The target was an Lrp/AsnC family transcriptional regulator from Rhizobiaceae. Its site comprised an exposed strand edge, the loop following it and an adjacent helical surface. All structures and binding effects described here were predicted computationally; none was measured in a laboratory.

Target sequence: MDEIFELLELDRKILDVLQDDARLSSQEIAKRVYSSPSSVWRRIRAMEDAGVISGFRVTVDAEKLGLRETILVNVSLDRHTPETTAAFAEFVRNSPQVLECYVGTGAHDYTLKVVAADMRSHFDFLQAGMIQLGFIGKTDSTVVMSKIKETPKIASEIIPRQRP

Starting 73-residue minibinder: GEVFREDFRLGAEDAIRLVLMVDRLPDGRLSLSFSLYIRGRVPQAELTRFIDRFLAKFAEVKAEVEADRARRQ

Co-folded model of the target and the binder:
């Protein structure tokens, strides 16, 4: 049973500011949200303790680091057993090239987001890893030609408010 | 639609197919995709040569798609 954290209006403002720049101190945040540093600190700690703030991480631009290809890969296994399912999941978890993997209800078993320096290296990854699993029947890959939007930010405006 | 296909077969049981597809989307832009079909096991050296041939065509088609998308931007 999942509990919904009661998000105060101050919490909403703090989350929006922090998601734009996590290097800000409680003092700097307090100025921007018109509160005290001590109140900001307490709310951040409360949100961390509740798991609403699940961590602090940097974001990086993969293309500027030479990862110029993003490929959306739909995968269909040729055998569906607990063993093949577990082996595929383990392969994905151990593959740093795979940024996301989802089990969906559509025509494919899995959808992956893969990054690579170039298509050669992408095929090297497929060849050395995925194909060697021995139970991959088909993959359908879409080459991402442009990214219109890619953000980890969850703007507070879309978060439901508690009913009165 | 399909614009290029490369098939490889090693004996009766083993097969790999790569299909390169370019489709014009409803908004007029081109998309690029490919499908990999696998049956059986294929030795690494044969798979490498197979992939090399496909990648040469892939690069050519991708450049055409990029040029078309740039003209529409």
């Amino acid at each position: 049973m999942d509990e919904i954290f009661e998000l105060l209006e101050l919490d909403r403002k703090i989350l929006d500011v922090l998601q734009d720049d996590a290097r800000l101190s409680s003092q700097e945040i307090a100025k921007r949200v018109y509160s005290s540093p001590s109140s900001v600190w307490r709310r951040i700690r409360a949100m961390e303790d509740a798991g609403v703030i699940s961590g602090f991480r940097v974001t990086v631009d993969a293309e500027k680091l030479g990862l110029r290809e993003t490929i959306l890969v739909n995968v269909s296994l040729d055998r569906h057993t607990p063993e093949t399912t577990a082996a595929f999941a383990e392969f994905v978890r151990n593959s740093p090239q795979v940024l996301e993997c989802y089990v969906g209800t559509g025509a494919h078993d899995y959808t992956l987001k893969v990054v690579a320096a170039d298509m050669r290296s992408h095929f090297d990854f497929l060849q050395a890893g995925m194909i060697q699993l021995g139970f991959i029947g088909k993959t359908d890959s879409t080459v991402v030609m442009s990214k219109i939007k890619e953000t980890p930010k969850i703007a507070s405006e879309i978060i439901p408010r508690q009913r009165p | 639609g399909e614009v290029f296909r490369e098939d490889f077969r090693l004996g009766a049981e083993d097969a790999i197919r790569l299909v390169l597809m370019v489709d014009r989307l409803p908004d007029g832009r081109l998309s690029l995709s490919f499908s990999l079909y696998i049956r059986g096991r294929v030795p690494q050296a044969e798979l490498t040569r197979f992939i090399d041939r496909f990648l040469a065509k892939f690069a050519e088609v991708k450049a055409e798609v990029e040029a078309d998308r740039a003209r529409r931007q």

In the starting model, the binder's third strand (L32 to I38) paired with target residues G137 to V143 through backbone hydrogen bonds. The binder's helix lay across target M119, R120, F123, Q127 and I131, and its far end reached target E69 and M145. Each mutant was made from, and compared with, the running best, initially the starting design.

## Mutant 1: I38->K

I38->K, in the binder's third strand, was predicted to be tolerated. Isoleucine had packed against target I131 and I136, whereas lysine leaned on M130. The backbone hydrogen bond to target G137 survived, which may have cushioned the loss of neighbouring contacts with Q127 and I131. The change was not kept.

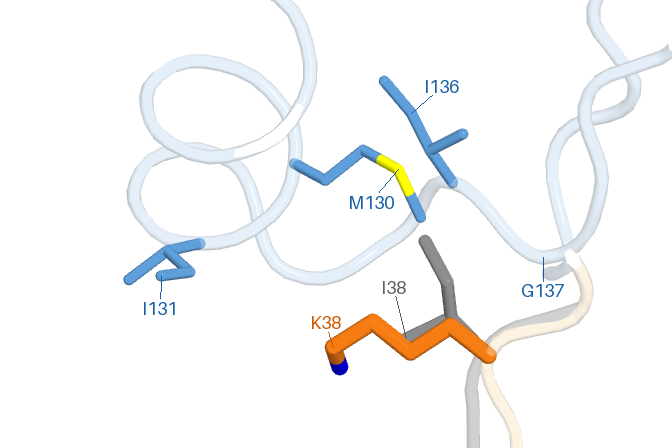
Binder I38->K near target M130, I131, I136 and G137, with the old side chain gray, the new one orange and target residues blue. Only one of the repeated predictions is pictured each time, with dashes for its possible hydrogen bonds; the text goes by what most predictions agree on, which may be fewer bonds.

## Mutant 2: E66->M

With E66->M, late in the binder's helix, the mutant scored about level with the running best. Glutamate had only grazed target M145, and methionine packed against it. The added nonpolar contact brought no evident benefit, and E66 stayed.

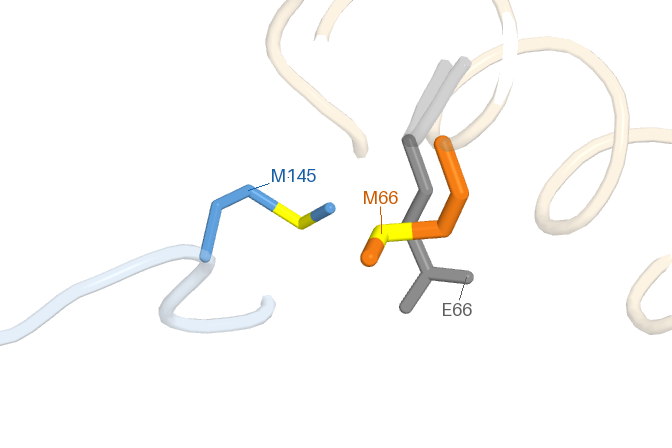
Binder E66->M beside target M145.

## Mutant 3: K62->R

The helix change K62->R was predicted to be advantageous. Both residues formed a salt bridge with target E69, so the gain involved no new partner. Arginine's longer reach and flat guanidinium group may have engaged the carboxylate with better geometry. This mutant became the running best.

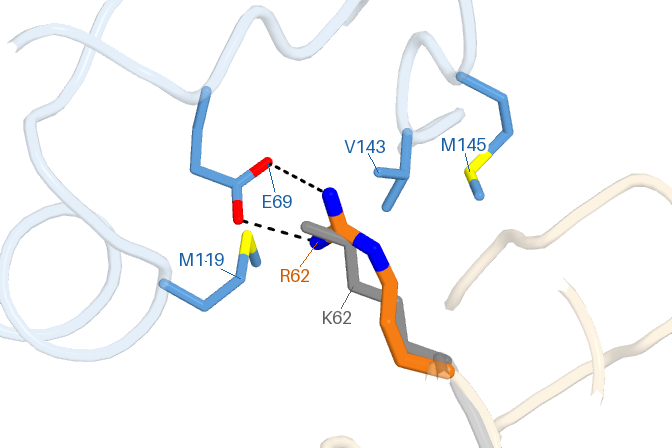
Binder K62->R with target E69, M119, V143 and M145.

## Mutant 4: R62->Y

At the same position, R62->Y underperformed in silico. Tyrosine packed against target E69 and hydrogen-bonded to it, but could not form a salt bridge. New contacts elsewhere, with target T142 and M145, did not compensate, suggesting that positive charge mattered here. R62 was retained.

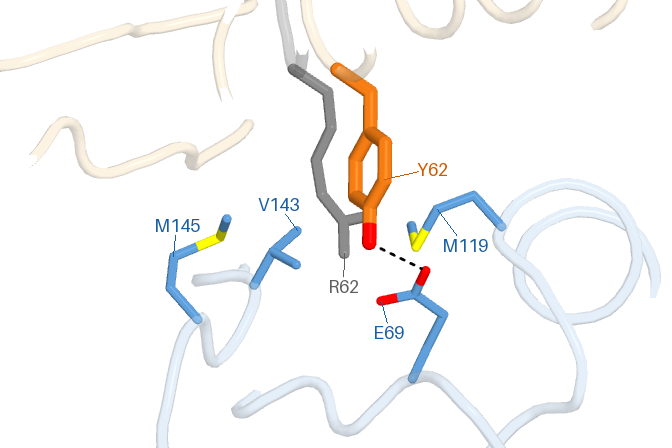
Binder R62->Y with target E69, M119, V143 and M145.

## Mutant 5: L36->T

The mutant carrying L36->T, in the pairing strand, was predicted to bind more weakly and was discarded. Threonine kept the backbone hydrogen bond to target T139 but lost leucine's packing on I131, and binder L32 and F34 lost contact with target V143. The short side chain may have been unable to reach the target helix.

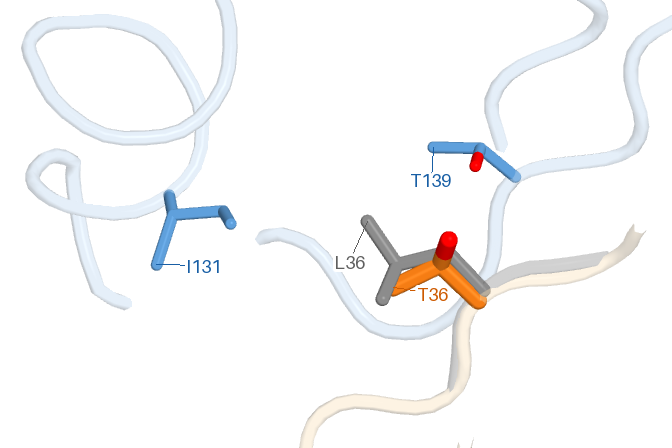
Binder L36->T near target I131 and T139.

## Mutant 6: L36->E

L36->E made little difference in silico. Glutamate also gave up target I131 and kept the T139 backbone bond, but it reached a hydrogen bond with Q127, while binder T48 and I51 lost their contacts with that residue. Packing on I131 thus appeared dispensable when another contact took its place. L36 remained.

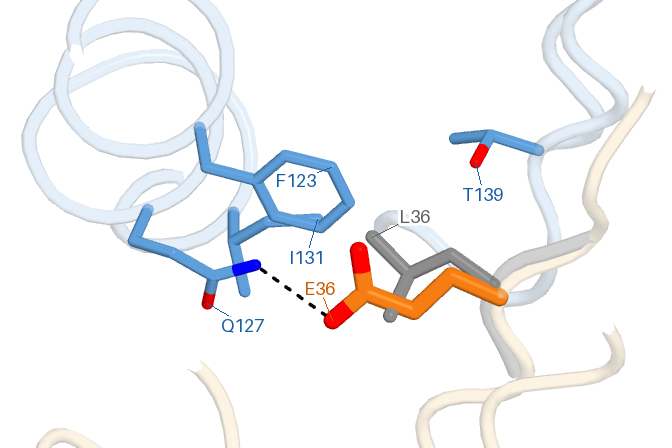
Binder L36->E with target F123, Q127, I131 and T139.

## Mutant 7: L36->Y

L36->Y was predicted to be tolerated. The ring preserved packing on target I131 and extended to F123, with the backbone bond intact. Lost contacts at binder I38, L47 and T48 may have offset that gain. The running best was unchanged.

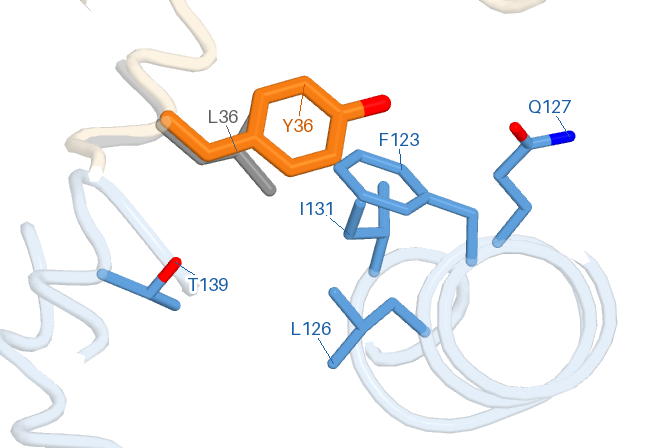
Binder L36->Y among target F123, L126, Q127, I131 and T139.

## Mutant 8: R69->W

Near the end of the binder's helix, R69->W scored about the same as the running best. Arginine had rested on target M145; tryptophan covered both M145 and S146, and binder V65 also met M145. More packing on this peripheral loop apparently added little, and the change was not adopted.

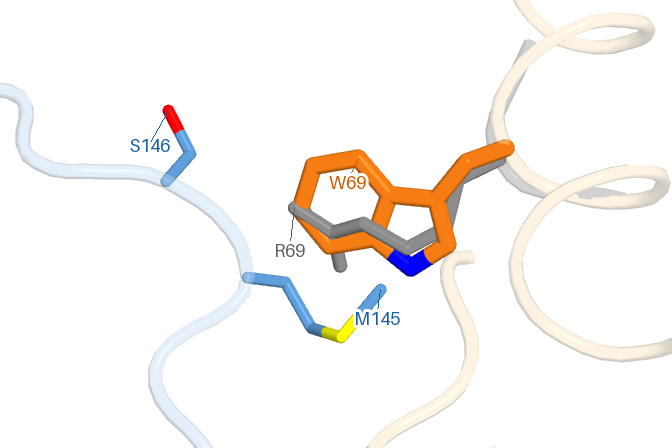
Binder R69->W beside target M145 and S146.

## Mutant 9: L55->M

L55->M, midway along the binder's helix, was predicted to be damaging. Methionine touched the same target residues as leucine, M119, R120 and F123, so the contacts did not explain the result. A flexible, unbranched chain may have filled the space less snugly. Leucine was kept.

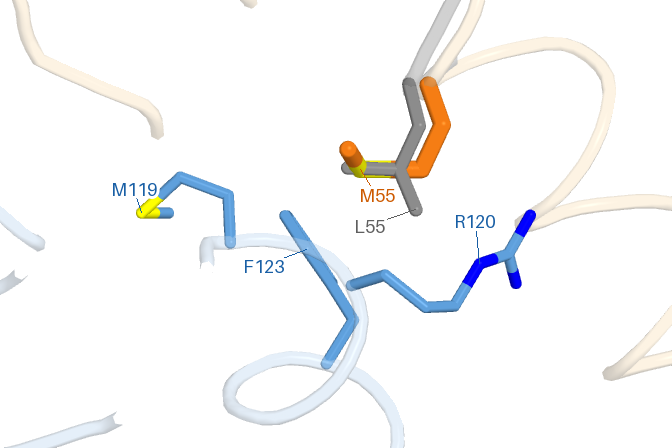
Binder L55->M against target M119, R120 and F123.

## Mutant 10: F34->L

The strand mutant F34->L scored below the running best and was dropped. Phenylalanine had spanned target M119, F123, S141 and V143. Leucine held F123 and S141, including the backbone bond, but lost M119 and V143. The full ring was probably needed to fill the space between the target's helix and strand.

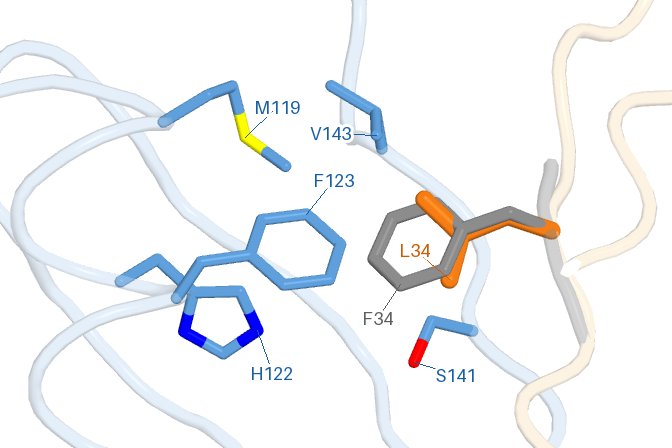
Binder F34->L with target M119, H122, F123, S141 and V143.

## Mutant 11: L55->V

L55->V was predicted to weaken binding and was not kept. Valine still touched target R120 and F123 but fell short of M119, and binder L18 lost contact with F123. Its smaller size and poorer helix propensity could both have contributed.

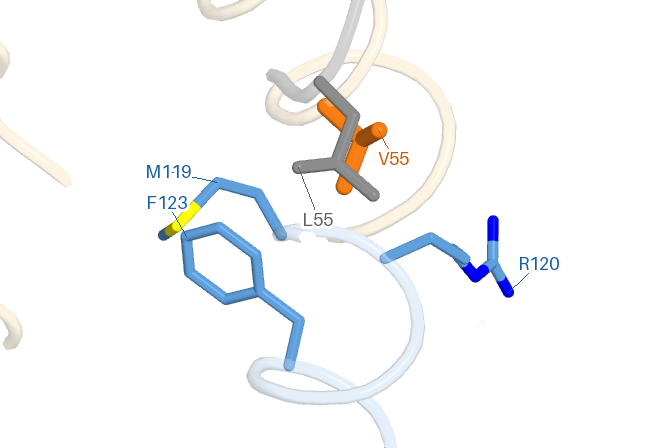
Binder L55->V against target M119, R120 and F123.

## Mutant 12: T48->V

Early in the binder's helix, T48->V underperformed the running best in silico. Threonine had hydrogen-bonded to target Q127, whereas valine scarcely reached it. Because the two side chains are similar in shape, the missing hydroxyl was the likely cause. T48 stayed.

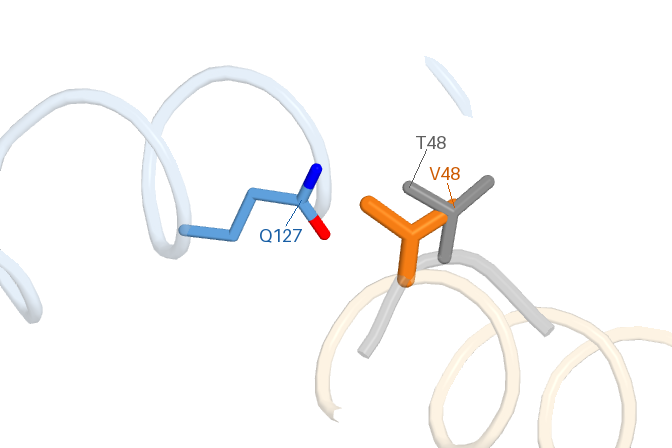
Binder T48->V beside target Q127.

## Mutant 13: L18->A

L18->A, in the binder's second strand, left predicted binding about the same. Leucine had packed on target F123, and alanine made no lasting target contact. Binder L36 shifted from target I131 to F123, perhaps filling in, although binder L32 lost its hold on V143. The change was not carried forward.

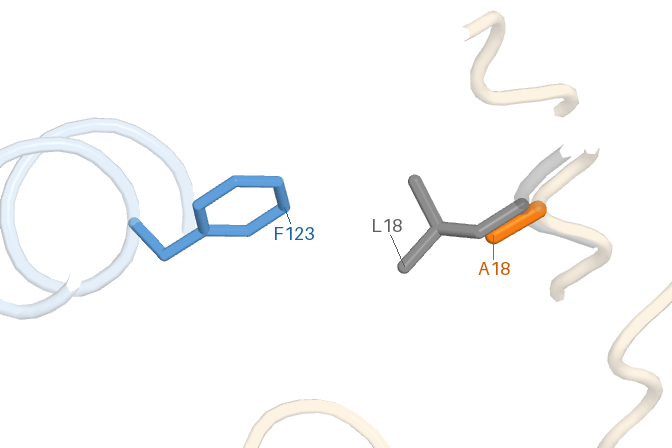
Binder L18->A near target F123.

## Mutant 14: L55->K

The L55->K mutant scored far below the running best and was rejected. Of leucine's packing against target M119, R120 and F123, only that on F123 remained, and lysine placed a positive charge close to R120. Repulsion, together with the cost of a charge in a largely nonpolar patch, probably accounted for the size of the drop.

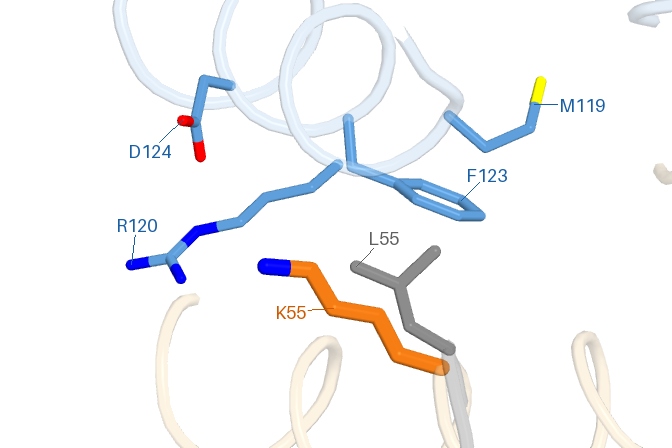
Binder L55->K with target M119, R120, F123 and D124.

## Mutant 15: L55->Y

L55->Y was predicted to be damaging. Tyrosine retained leucine's partners, target M119, R120 and F123, but the surroundings rearranged: binder F58 gained contact with F123 as L18 lost it, and F34 traded target V143 for L126. The ring may have crowded a space better matched to leucine, which was retained.

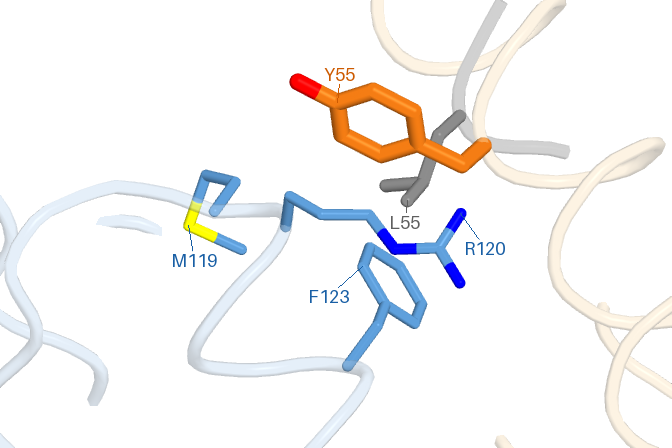
Binder L55->Y against target M119, R120 and F123.

## Mutant 16: I51->Y

With the helix change I51->Y, the binder was predicted to bind more weakly. Tyrosine packed on target F123 and Q127 as isoleucine had, but binder F34 lost target V143 and L47 lost I131. The extra bulk plausibly disturbed neighbouring packing, and I51 was kept.

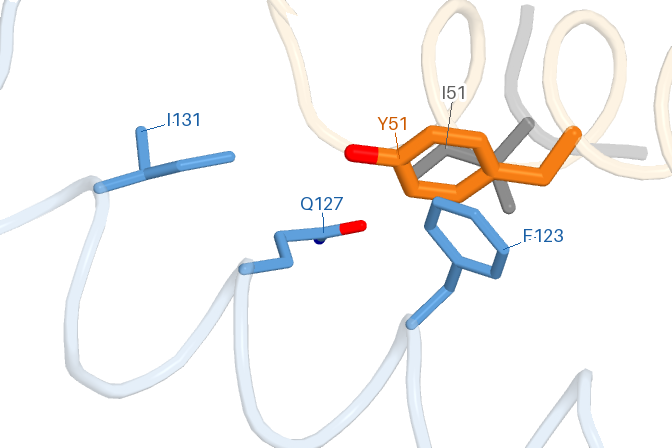
Binder I51->Y with target F123, Q127 and I131.

## Mutant 17: E66->Y

E66->Y was neutral in silico and was not adopted. Glutamate packed on target M145 in the running best, and tyrosine did likewise. Binder L32 and F34 lost their contacts with target V143 at no apparent cost, so that loss alone was unlikely to explain the weaker predictions for other mutants.

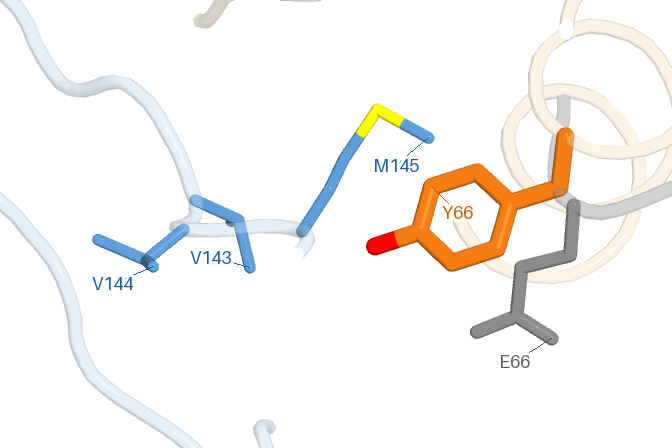
Binder E66->Y near target V143, V144 and M145.

## Mutant 18: Y37->E

Y37->E, in the pairing strand, outperformed the running best in silico and was carried forward. Tyrosine had packed against target K138; glutamate kept that packing and added a salt bridge. The complementary charge probably outweighed the loss of the hydrogen bond between binder S35 and target D140.

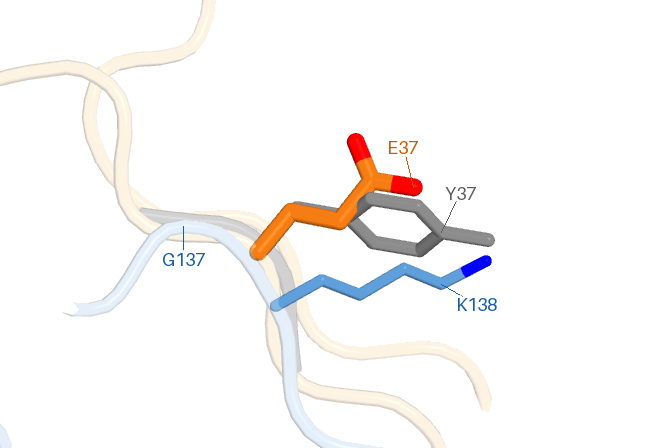
Binder Y37->E with target G137 and K138.

## Final design and site requirements

The best design overall combined K62->R and Y37->E. It scored far above the starting design, and its interface was predicted with confidence.

Final sequence: GEVFREDFRLGAEDAIRLVLMVDRLPDGRLSLSFSLEIRGRVPQAELTRFIDRFLAKFAEVRAEVEADRARRQ

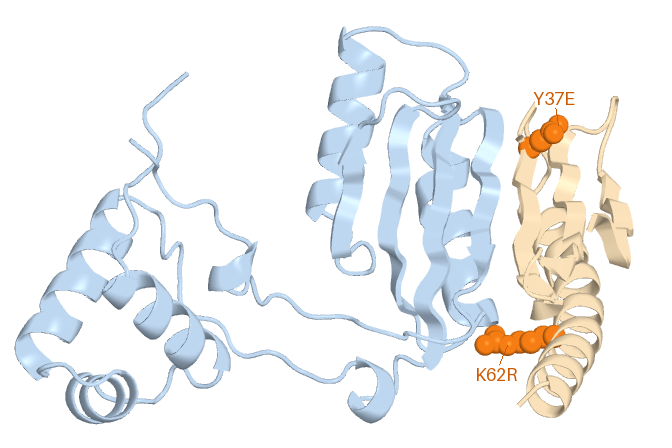
The final complex, with the target pale blue, the binder pale orange and the side chains changed from the start (K62->R and Y37->E) as orange spheres.

The predictions favored a binder that paired a strand with target G137 to V143 and fitted closely over the nonpolar patch around target M119 and F123. At that patch they preferred the large aromatic F34, the compact I51 and, most clearly, L55, where smaller, bulkier, more flexible and positively charged replacements all fared worse. Binder position 36 accepted leucine, tyrosine or glutamate, each long enough to reach the target helix.

Around this core, the predictions favored matched polar partners: binder R62 opposite target E69, binder E37 opposite target K138, and the hydroxyl of binder T48 beside target Q127. Binder D52 formed a salt bridge with target R120 but was never varied. Binder positions 18, 38, 66 and 69 tolerated the changes tried, and extra packing on target M145 brought no predicted gain. The features to avoid were short side chains at binder position 36, a smaller one at 34, bulky rings at 51 or 55, loss of the hydroxyl at 48 or the charge at 62 and, above all, a positive charge at 55 next to target R120.